The target is a YolD-like family protein from Bacillaceae.

Target sequence: MAIRDRGKIKWAAAYLQPEQAKMQRDLWLDTERIRKPIIDEHQAEEFDLRIIYSMEYNHSVKLTVWDDGFIHDINGRVHYVDPITHKLHIEVKPGEFERVAFDSVVGVKVVD

Starting nanobody (VHH), numbered sequentially along the chain: QVQLVESGGALVQPGGSLRLSCAASGFTGLFAASRWYRQAPGKEREWVAGIQFLFGLTSYEDSVKGRFTISRDDARNTVYLQMNSLKPEDTAVYYCAKVAPEGPDEKYIYWGQGTQVTVSS

The two are predicted to dock like this:
Amino acid sequence: MAIRDRGKIKWAAAYLQPEQAKMQRDLWLDTERIRKPIIDEHQAEEFDLRIIYSMEYNHSVKLTVWDDGFIHDINGRVHYVDPITHKLHIEVKPGEFERVAFDSVVGVKVVD
Amino acid sequence: QVQLVESGGALVQPGGSLRLSCAASGFTGLFAASRWYRQAPGKEREWVAGIQFLFGLTSYEDSVKGRFTISRDDARNTVYLQMNSLKPEDTAVYYCAKVAPEGPDEKYIYWGQGTQVTVSS
Repeated sequence: MAIRDRGKIKWAAAYLQPEQAKMQRDLWLDTERIRKPIIDEHQAEEFDLRIIYSMEYNHSVKLTVWDDGFIHDINGRVHYVDPITHKLHIEVKPGEFERVAFDSVVGVKVVD
Repeated sequence: QVQLVESGGALVQPGGSLRLSCAASGFTGLFAASRWYRQAPGKEREWVAGIQFLFGLTSYEDSVKGRFTISRDDARNTVYLQMNSLKPEDTAVYYCAKVAPEGPDEKYIYWGQGTQVTVSS
């Protein structure tokens, strides 16, 4: 059922079977993966200092997080640092928290 | 006011072991790192070992690797230095240092008064 309403046919990719489509997405994702950045002692100390500073003065942080080959940012205020589970609890919106593993953090910037 | 108190320094025979402790008081924030330094007679103070608070990374000066272990007890706000296979060259006053932020890219280092370690030859 092709409709020329907008001058284009947009159904060819939808023809893949579910397993075939998943395999193509998985192959594409594998080509985009990066290895985890190595955080040396100097960088780790800088991250610790920035996080602790932000908590004391109630600044927001921008965390750069590596997860299974991909980088993304988490922005918010550090609410709690759990030394037992090794996770940061980040308030990303009022009352909404994300838990971020220490070892997945590859960048920290204090905002404000 | 912040005070760091080292303990555990003693006279010990070569090949022996000691465990140093560093307890902090008077500080309401968090420390980013703890470090051990030592100063032998007639020499400059030198870094020995360090541990990061959040990331837990440990590091050691080459001459102590495999013999010394830095660790921490967060519940007691205490950091330790386990020293094994001690040598006469390890004789020094050992200082605890703890690192805290003063600004977004600024830090301050608190120092203890030191504890004497003597390894008899």

All structures and binding effects described here are predicted by computation, and none is an experimental measurement.

## Mutant 1: Ala100 to Ile

The starting nanobody is the first reference, the design a mutant has to beat. Its Ala100, in CDR3, only grazes the target's Leu49. The swap to Ile is predicted to be harmless, with no gain, so the reference stays. Ile100 also just brushes Leu49, so its extra carbons apparently find little to pack against.

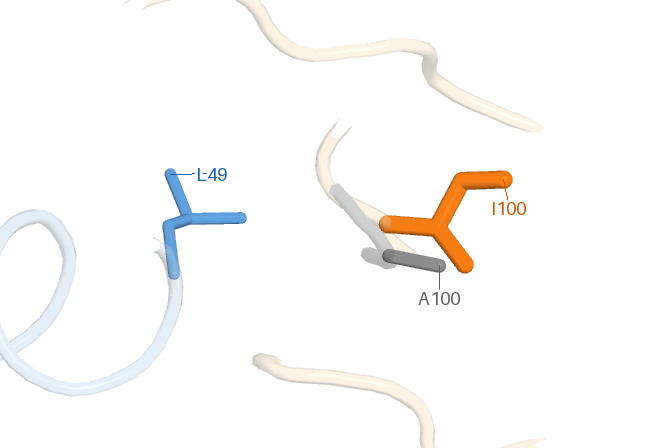
Ala100 to Ile beside target Leu49, with the old side chain in gray, the new one in orange and the target in blue. These views use one predicted model apiece and draw its polar contacts as dashes; a bond that most other predictions lack is treated as absent in the text.

## Mutant 2: Leu30 to Ile

Leu30 in CDR1 rests against the target's Ile52. With Ile in its place, the modelled interface is about as good as before, and the reference stands. Ile30 keeps the same contact, suggesting that the branching of this side chain matters little.

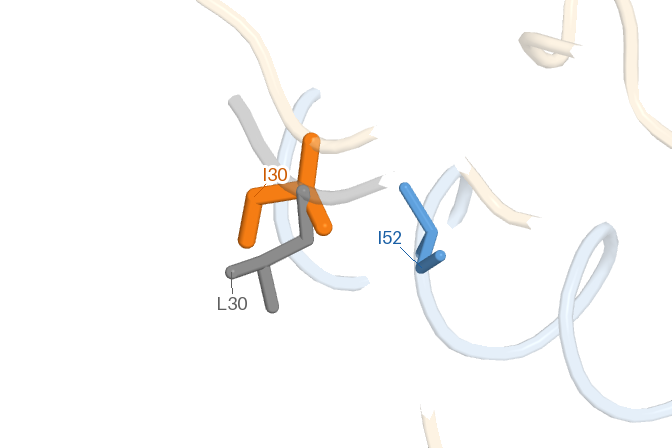
Leu30 to Ile, next to target Ile52.

## Mutant 3: Leu30 to Ser

The same Leu30, lying on target Ile52, now becomes a small, polar Ser. Predicted binding hardly moves, and the reference keeps Leu. Ser30 still meets Ile52, although the binder's Gln52 loses its packing against target Glu45. A large hydrophobic side chain seems unnecessary at position 30.

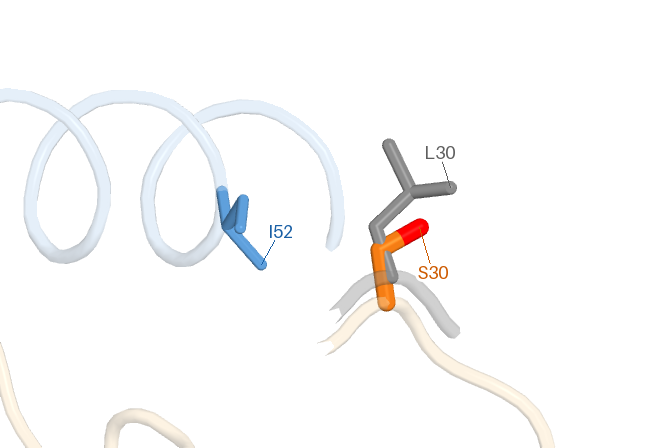
Leu30 to Ser, next to target Ile52.

## Mutant 4: Phe55 to Val

Phe55 in CDR2 lies against the target's Ala44, Phe47 and Val105. Shrinking it to Val is predicted to be neutral, and the swap is set aside. Val55 trades those contacts for one with target Phe102, which suggests that the aromatic ring offers no special advantage.

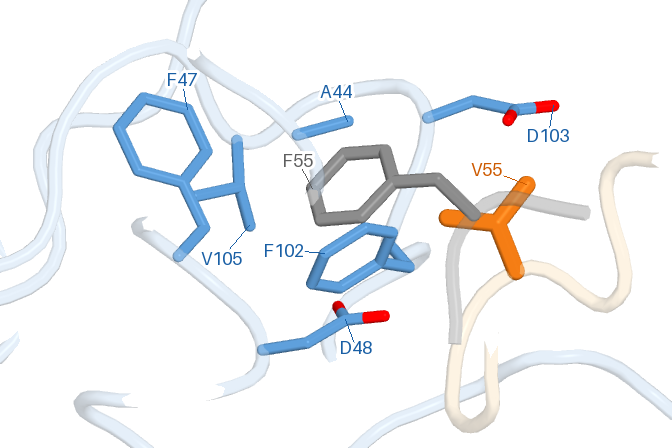
Phe55 to Val among target Ala44, Phe47, Phe102 and Val105.

## Mutant 5: Gly29 to Asn

Gly29 in CDR1 has no lasting contact with the target. The Asn mutant is predicted to bind about as tightly as the reference and is not kept. Asn29 does form a hydrogen bond with target Glu56, but such a bond may only repay the cost of displacing water.

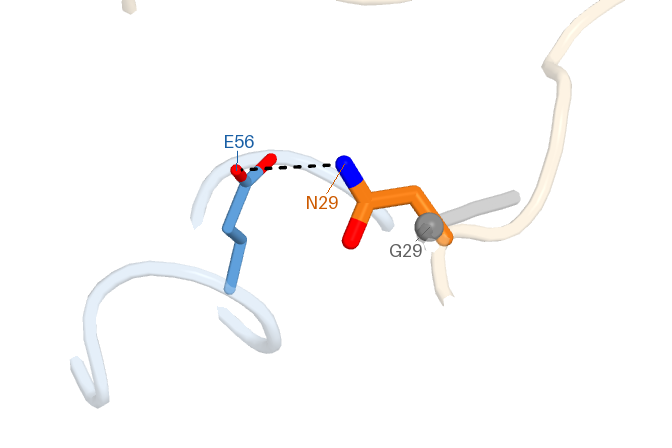
Gly29 to Asn, with target Glu56.

## Mutant 6: Ala32 to Met, Ala33 to Arg, Pro104 to Trp

In CDR1, Ala32 sits against target Asp48 and Leu49, and Ala33 skims Glu45. In CDR3, Pro104 leans on target Tyr53. With Met, Arg and Trp in their respective places, the modelled interface deteriorates sharply, and the mutant is dropped. No reliable bound arrangement emerges, so new contacts cannot be read. Crowding is plausible, since all three residues grow, but no single swap can be blamed.

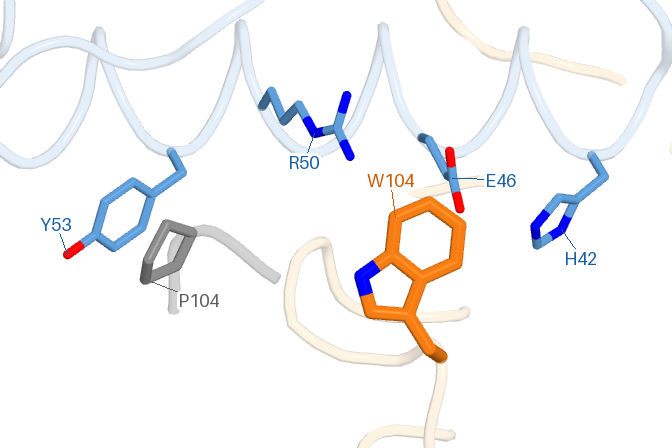
Pro104 to Trp, with the mutant laid onto the reference pose, near target Arg50 and Tyr53.

## Mutant 7: Asp105 to Ser

Asp105 in CDR3 forms a salt bridge with the target's Arg50. Replacing it with Ser is predicted to be harmless, leaving the reference unchanged. Ser105 has no steady partner, while the binder's Phe55 picks up a contact with target Asp48. The salt bridge appears to contribute little.

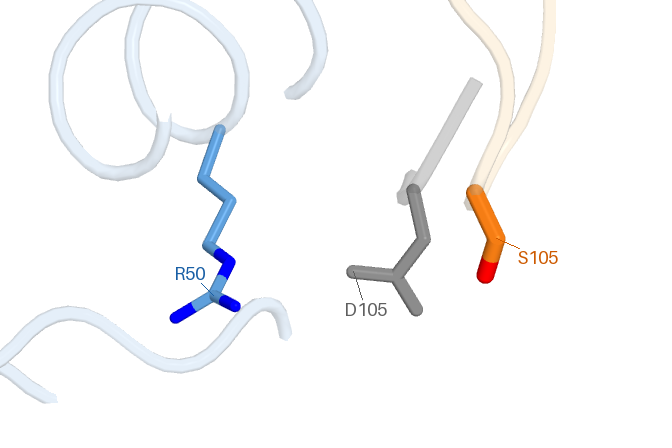
Asp105 to Ser, with target Arg50.

## Mutant 8: Pro104 to Glu

Pro104, which rests on target Tyr53, becomes Glu. The modelled interface neither improves nor deteriorates, so Pro stays. Glu104 holds on to Tyr53 and also reaches target Val110. The cost of placing a charge beside these largely nonpolar groups may cancel the added packing.

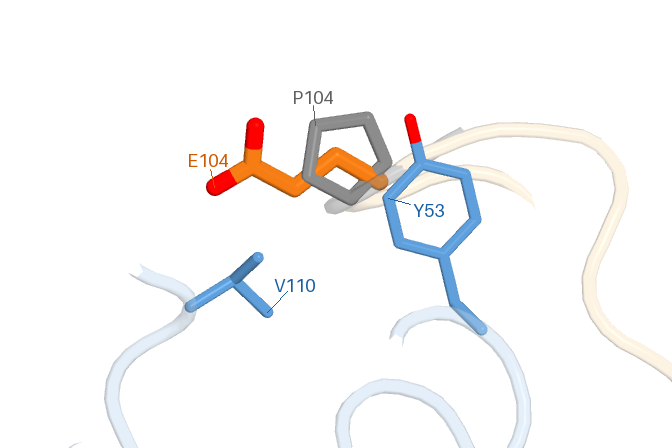
Pro104 to Glu beside target Tyr53 and Val110.

## Mutant 9: Pro104 to Leu

Here Leu replaces Pro104 against target Tyr53. This mutant is predicted to bind more tightly and becomes the reference. Leu104 touches target Tyr53 and Val110, just as Glu did, so the likely difference is that a nonpolar side chain suits this patch better.

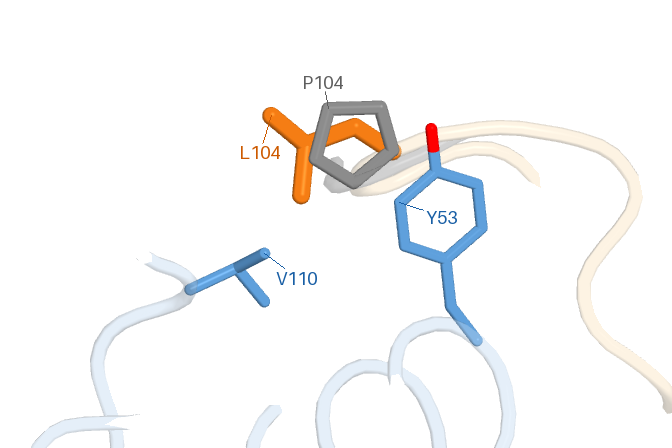
Pro104 to Leu beside target Tyr53 and Val110.

## Mutant 10: Phe31 to Val, Gly103 to Arg, Leu104 to Val

Phe31 in CDR1 grazes target Ile52. In CDR3, Gly103 grazes target Tyr53, and Leu104 covers Tyr53 and Val110. Together, the swaps to Val, Arg and Val are predicted to be very harmful, and none is kept. Val31 and Arg103 remain marginal, and Val104 no longer reaches Val110. In CDR2, Phe53 and Leu54 lose target Val81 and Leu88 respectively, while Phe55 gains target Phe102. The damage may therefore involve a wider shift in packing, whose source is not isolated.

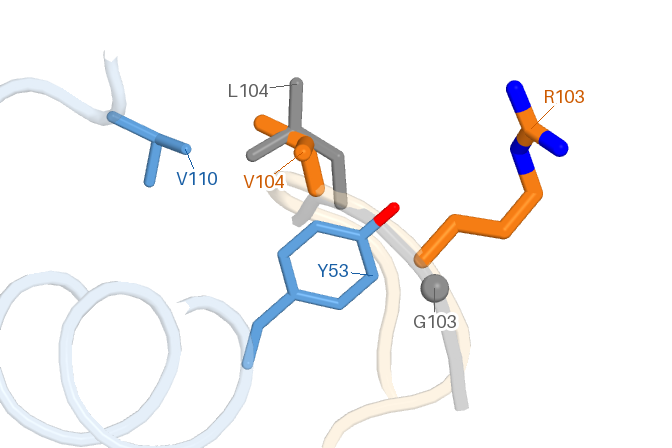
Leu104 to Val and Gly103 to Arg, with target Tyr53 and Val110.

## Mutant 11: Phe55 to Arg

In the current reference, Phe55 contacts target Ile39, Ala44, Phe47 and Val105. With Arg there, the modelled interface improves, making this the new reference. Arg55 donates a hydrogen bond to the backbone of target Val105, though the binder's Leu54 loses packing against target Asp48 and Ile51. A long side chain with a polar tip probably exploits backbone groups that Phe and Val side chains cannot bond to.

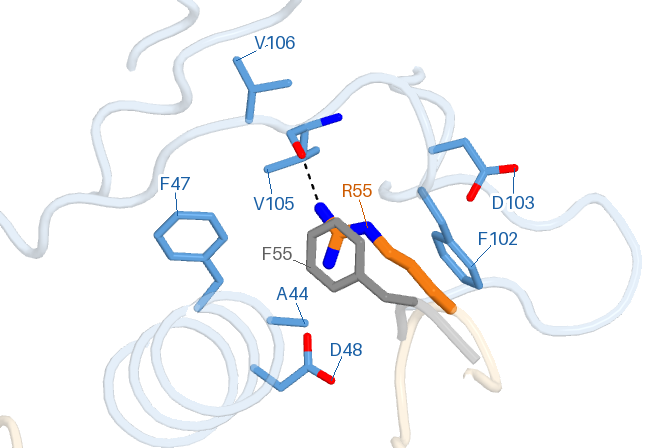
Phe55 to Arg among target Ala44, Phe47, Phe102 and Val105.

## Mutant 12: Leu30 to Ser, Gln52 to Thr, Leu104 to Pro

Leu30 now touches target Ile52 and Met55, Gln52 in CDR2 hydrogen-bonds to the backbone of target Glu41, and Leu104 lies on target Tyr53 and Val110. Changing them to Ser, Thr and Pro is predicted to be helpful, and all three swaps enter the reference.

Ser30 retains only Ile52 and Pro104 only Tyr53, while Thr52 nestles against target Glu41, Ala44 and Glu45. The binder's Ala33, Leu54 and Arg55 gain packing with target Glu45, Asp48 and Ile39 respectively, and its Phe53 loses target Val81. The shorter Thr may let the loop settle closer to the target helix, but it is never tested alone, so the credit belongs to the combination.

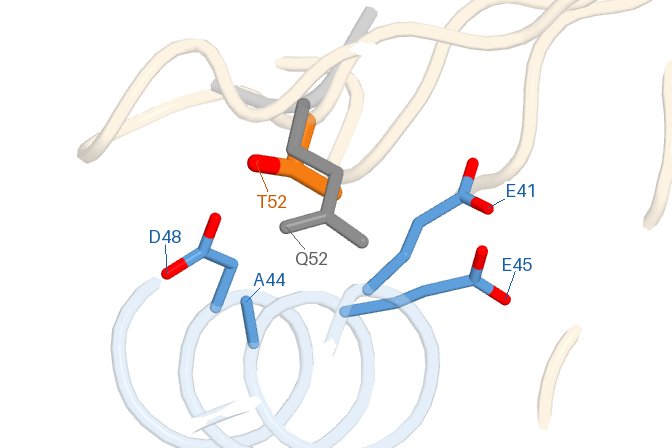
Gln52 to Thr, facing target Glu41, Ala44, Glu45 and Asp48.

## Mutant 13: Arg35 to Leu, Arg55 to Asn, Gly103 to Trp

Arg35 in CDR1 makes a salt bridge with target Glu45. Arg55 lies along target Ile39 and Phe102 and bonds to the backbone of Phe102 and Val105, while the binder's Gly103 skims target Tyr53. The mutant carrying Leu, Asn and Trp is predicted to bind far more weakly and is discarded. Its placement on the target is too uncertain to give contacts. Losing two arginines near an acidic surface could be responsible, as could the bulk of Trp.

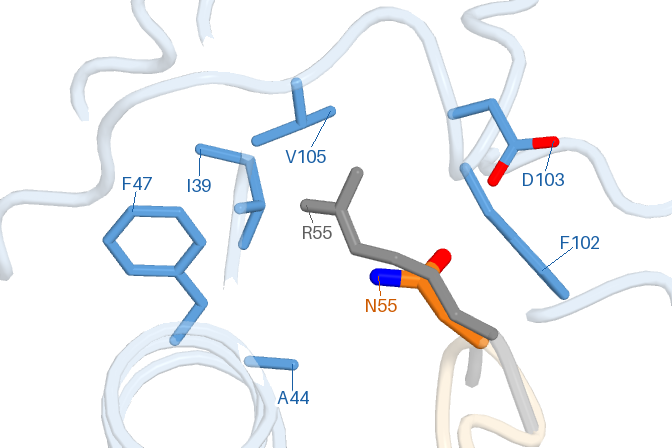
Arg55 to Asn, with the mutant laid onto the reference pose, near target Ile39, Phe102 and Val105.

## Mutant 14: Ala32 to Pro

Ala32, tucked against target Asp48 and Leu49, becomes Pro. Predicted binding is essentially unchanged, and Ala stays. Pro32 keeps both contacts and adds target Ile52. The binder's Phe53 and Leu54 gain target Val81 and Leu88, and its Arg55 forms a salt bridge with target Asp103. The contacts do not explain why these additions bring no gain.

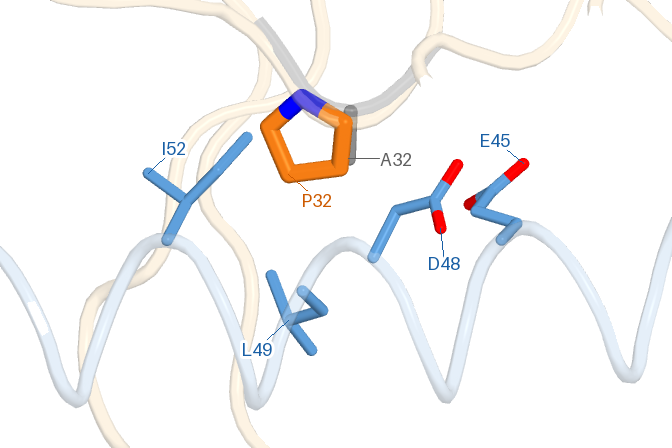
Ala32 to Pro beside target Asp48, Leu49 and Ile52.

## Mutant 15: Arg55 to Phe

Arg55, which touches target Ile39 and bonds to the backbone of Phe102 and Val105, returns to Phe. The modelled interface deteriorates greatly, so Arg remains. Phe55 packs against target Phe47, Phe102 and Val105, but its ring cannot make those hydrogen bonds. Despite some new contacts elsewhere, the binder's Phe53 loses packing with target Asp48 and Ile52, and its Leu54 with target Phe102. The penalty exceeds the earlier gain from Arg, suggesting that this reference depends more on the backbone bonds.

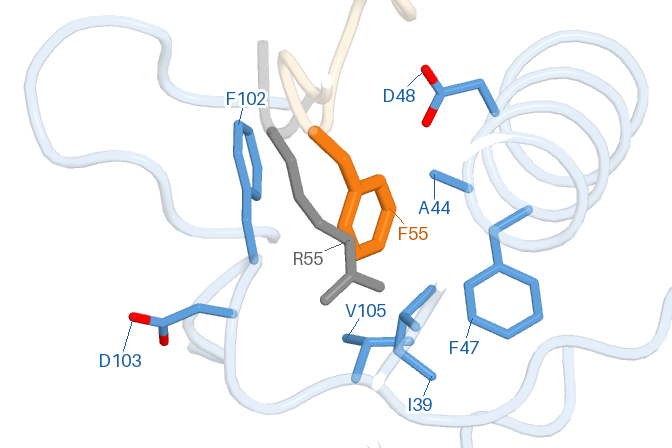
Arg55 to Phe among target Ile39, Phe47, Phe102 and Val105.

## Mutant 16: Phe53 to Lys

Phe53 in CDR2 rests on target Asp48 and Ile52 and makes a backbone hydrogen bond to Asp48. A swap to Lys is predicted to be harmless but is not adopted. Lys53 loses the packing and keeps the bond, while the binder's Leu54 gains target Ile51. The backbone seems to matter more than the ring here.

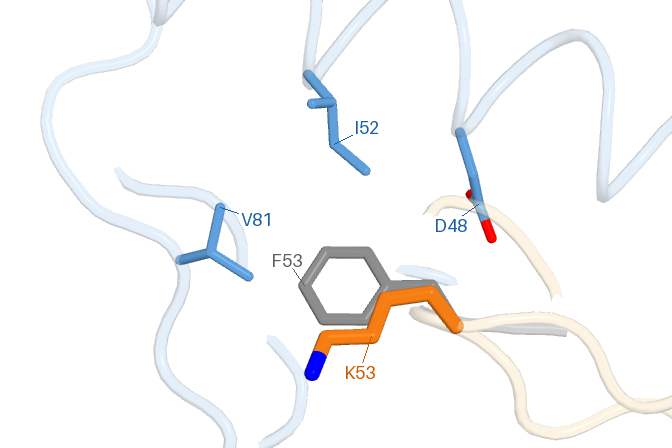
Phe53 to Lys, with target Asp48, Ile52 and Val81.

## Mutant 17: Arg35 to Gln

Arg35, the salt-bridge partner of target Glu45, becomes a neutral Gln. The modelled interface holds level, and the reference is retained. Gln35 makes only faint contact with Glu45. The bridge may be dispensable because the binder's Lys107 also pairs with that glutamate.

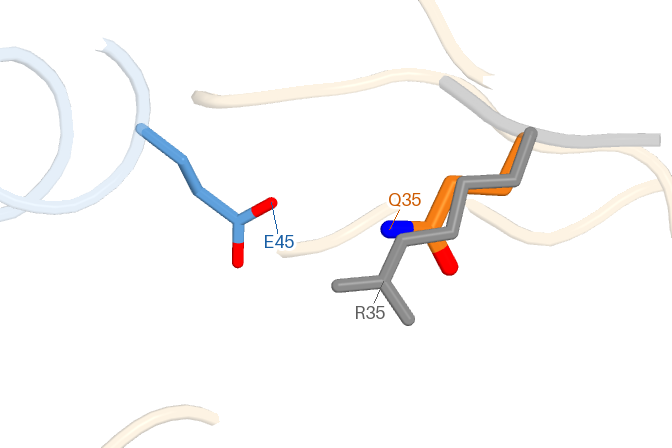
Arg35 to Gln, with target Glu45.

## Mutant 18: Phe31 to Gln, Arg55 to Val, Gly103 to Val

Phe31 and Gly103 lightly brush target Ile52 and Tyr53, while Arg55 bonds to the target backbone at Phe102 and Val105. With Gln31, Val55 and Val103, the nanobody is predicted to bind much more weakly, and the reference stands.

Gln31 packs against Ile52, Val103 stays marginal, and Val55 touches target Phe102 and His86, with a backbone hydrogen bond to the latter. The binder's Ser30 and Ala32 lose their packing as Thr52 and Leu54 find new partners, implying a shifted pose. Removing Arg55 probably contributes, given mutant 15, though the other swaps may too.

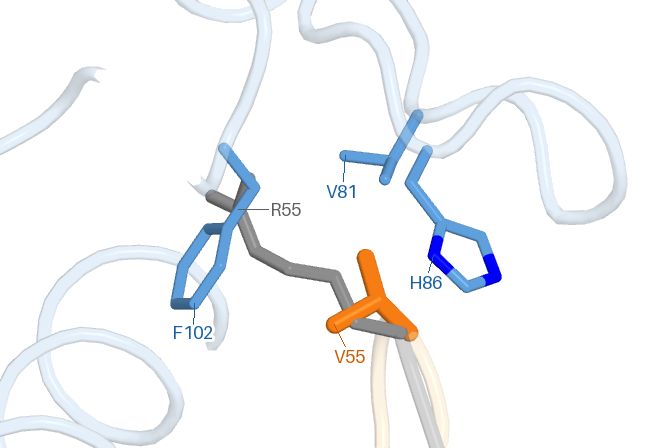
Arg55 to Val, with the reference binder laid onto the mutant's pose, near target Val81, His86 and Phe102.

## Mutant 19: Leu57 to Tyr

Leu57 in CDR2 sits loosely beside target Ile39, Asp40, Glu41 and Ala44. The swap to Tyr is predicted to be harmful and is rejected. Tyr57 nevertheless hydrogen-bonds to the backbone of Ile39 and presses against Asp40 and Ala44, so the contacts alone do not account for the loss.

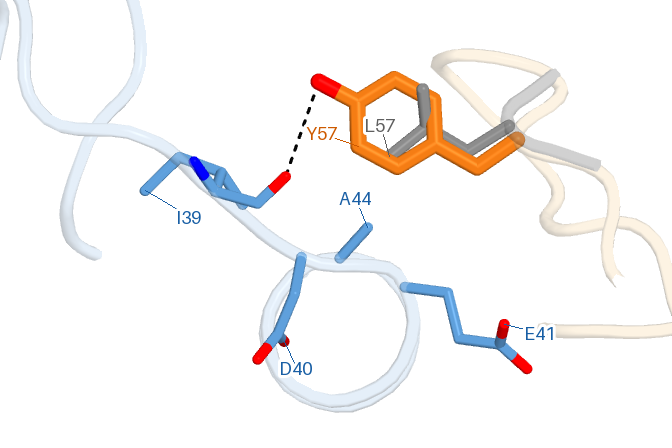
Leu57 to Tyr beside target Ile39, Asp40, Glu41 and Ala44.

## What the predictions favor

The best design is mutant 12: QVQLVESGGALVQPGGSLRLSCAASGFTGSFAASRWYRQAPGKEREWVAGITFLRGLTSYEDSVKGRFTISRDDARNTVYLQMNSLKPEDTAVYYCAKVAPEGPDEKYIYWGQGTQVTVSS

It differs from the start by Leu30 to Ser, Gln52 to Thr and Phe55 to Arg. It is predicted to bind far more tightly, with a confidently modelled interface.

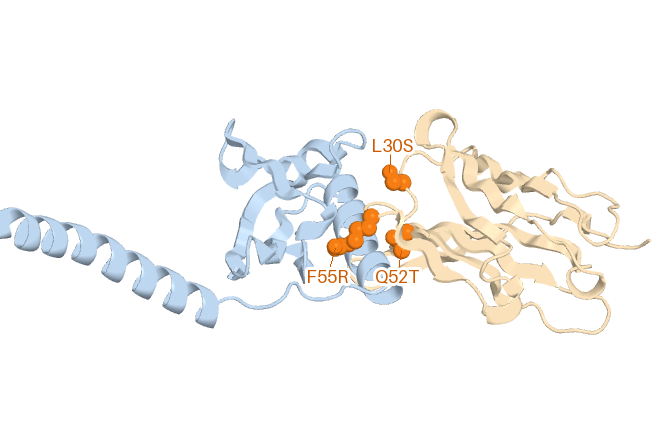
The final complex, with the target in pale blue, the binder in pale orange and side chains that differ from the start as orange spheres.

The predictions favor a binder that follows the target helix from Glu41 to Tyr53 and reaches across to Phe102 and Val105. The clearest preference is for Arg at binder position 55, long enough to donate hydrogen bonds to the target backbone. Nearby, a compact Thr52 fits against the helix, the backbone at 53 and 54 bonds to target Asp48, and hydrophobic Leu54 covers target Val81 and Phe102.

Small residues at binder positions 32 and 33 lie close to the helix, and Pro101 rests on target Leu49, Ile52 and Tyr53. Position 104 suits a nonpolar residue: Leu is favored as a single swap, although the best design carries Pro. The binder's Arg35 and Lys107 pair with target Glu45, but the salt bridges from positions 35 and 105 are each dispensable, and positions 29, 30, 53 and 100 tolerate the swaps tried.

The predictions argue against replacing Arg55, placing Tyr at 57, or enlarging 32, 33 and 104 together. Every mutant that replaces Gly103 also fares badly, though always alongside other swaps. An added contact alone is not enough reason to expect tighter binding.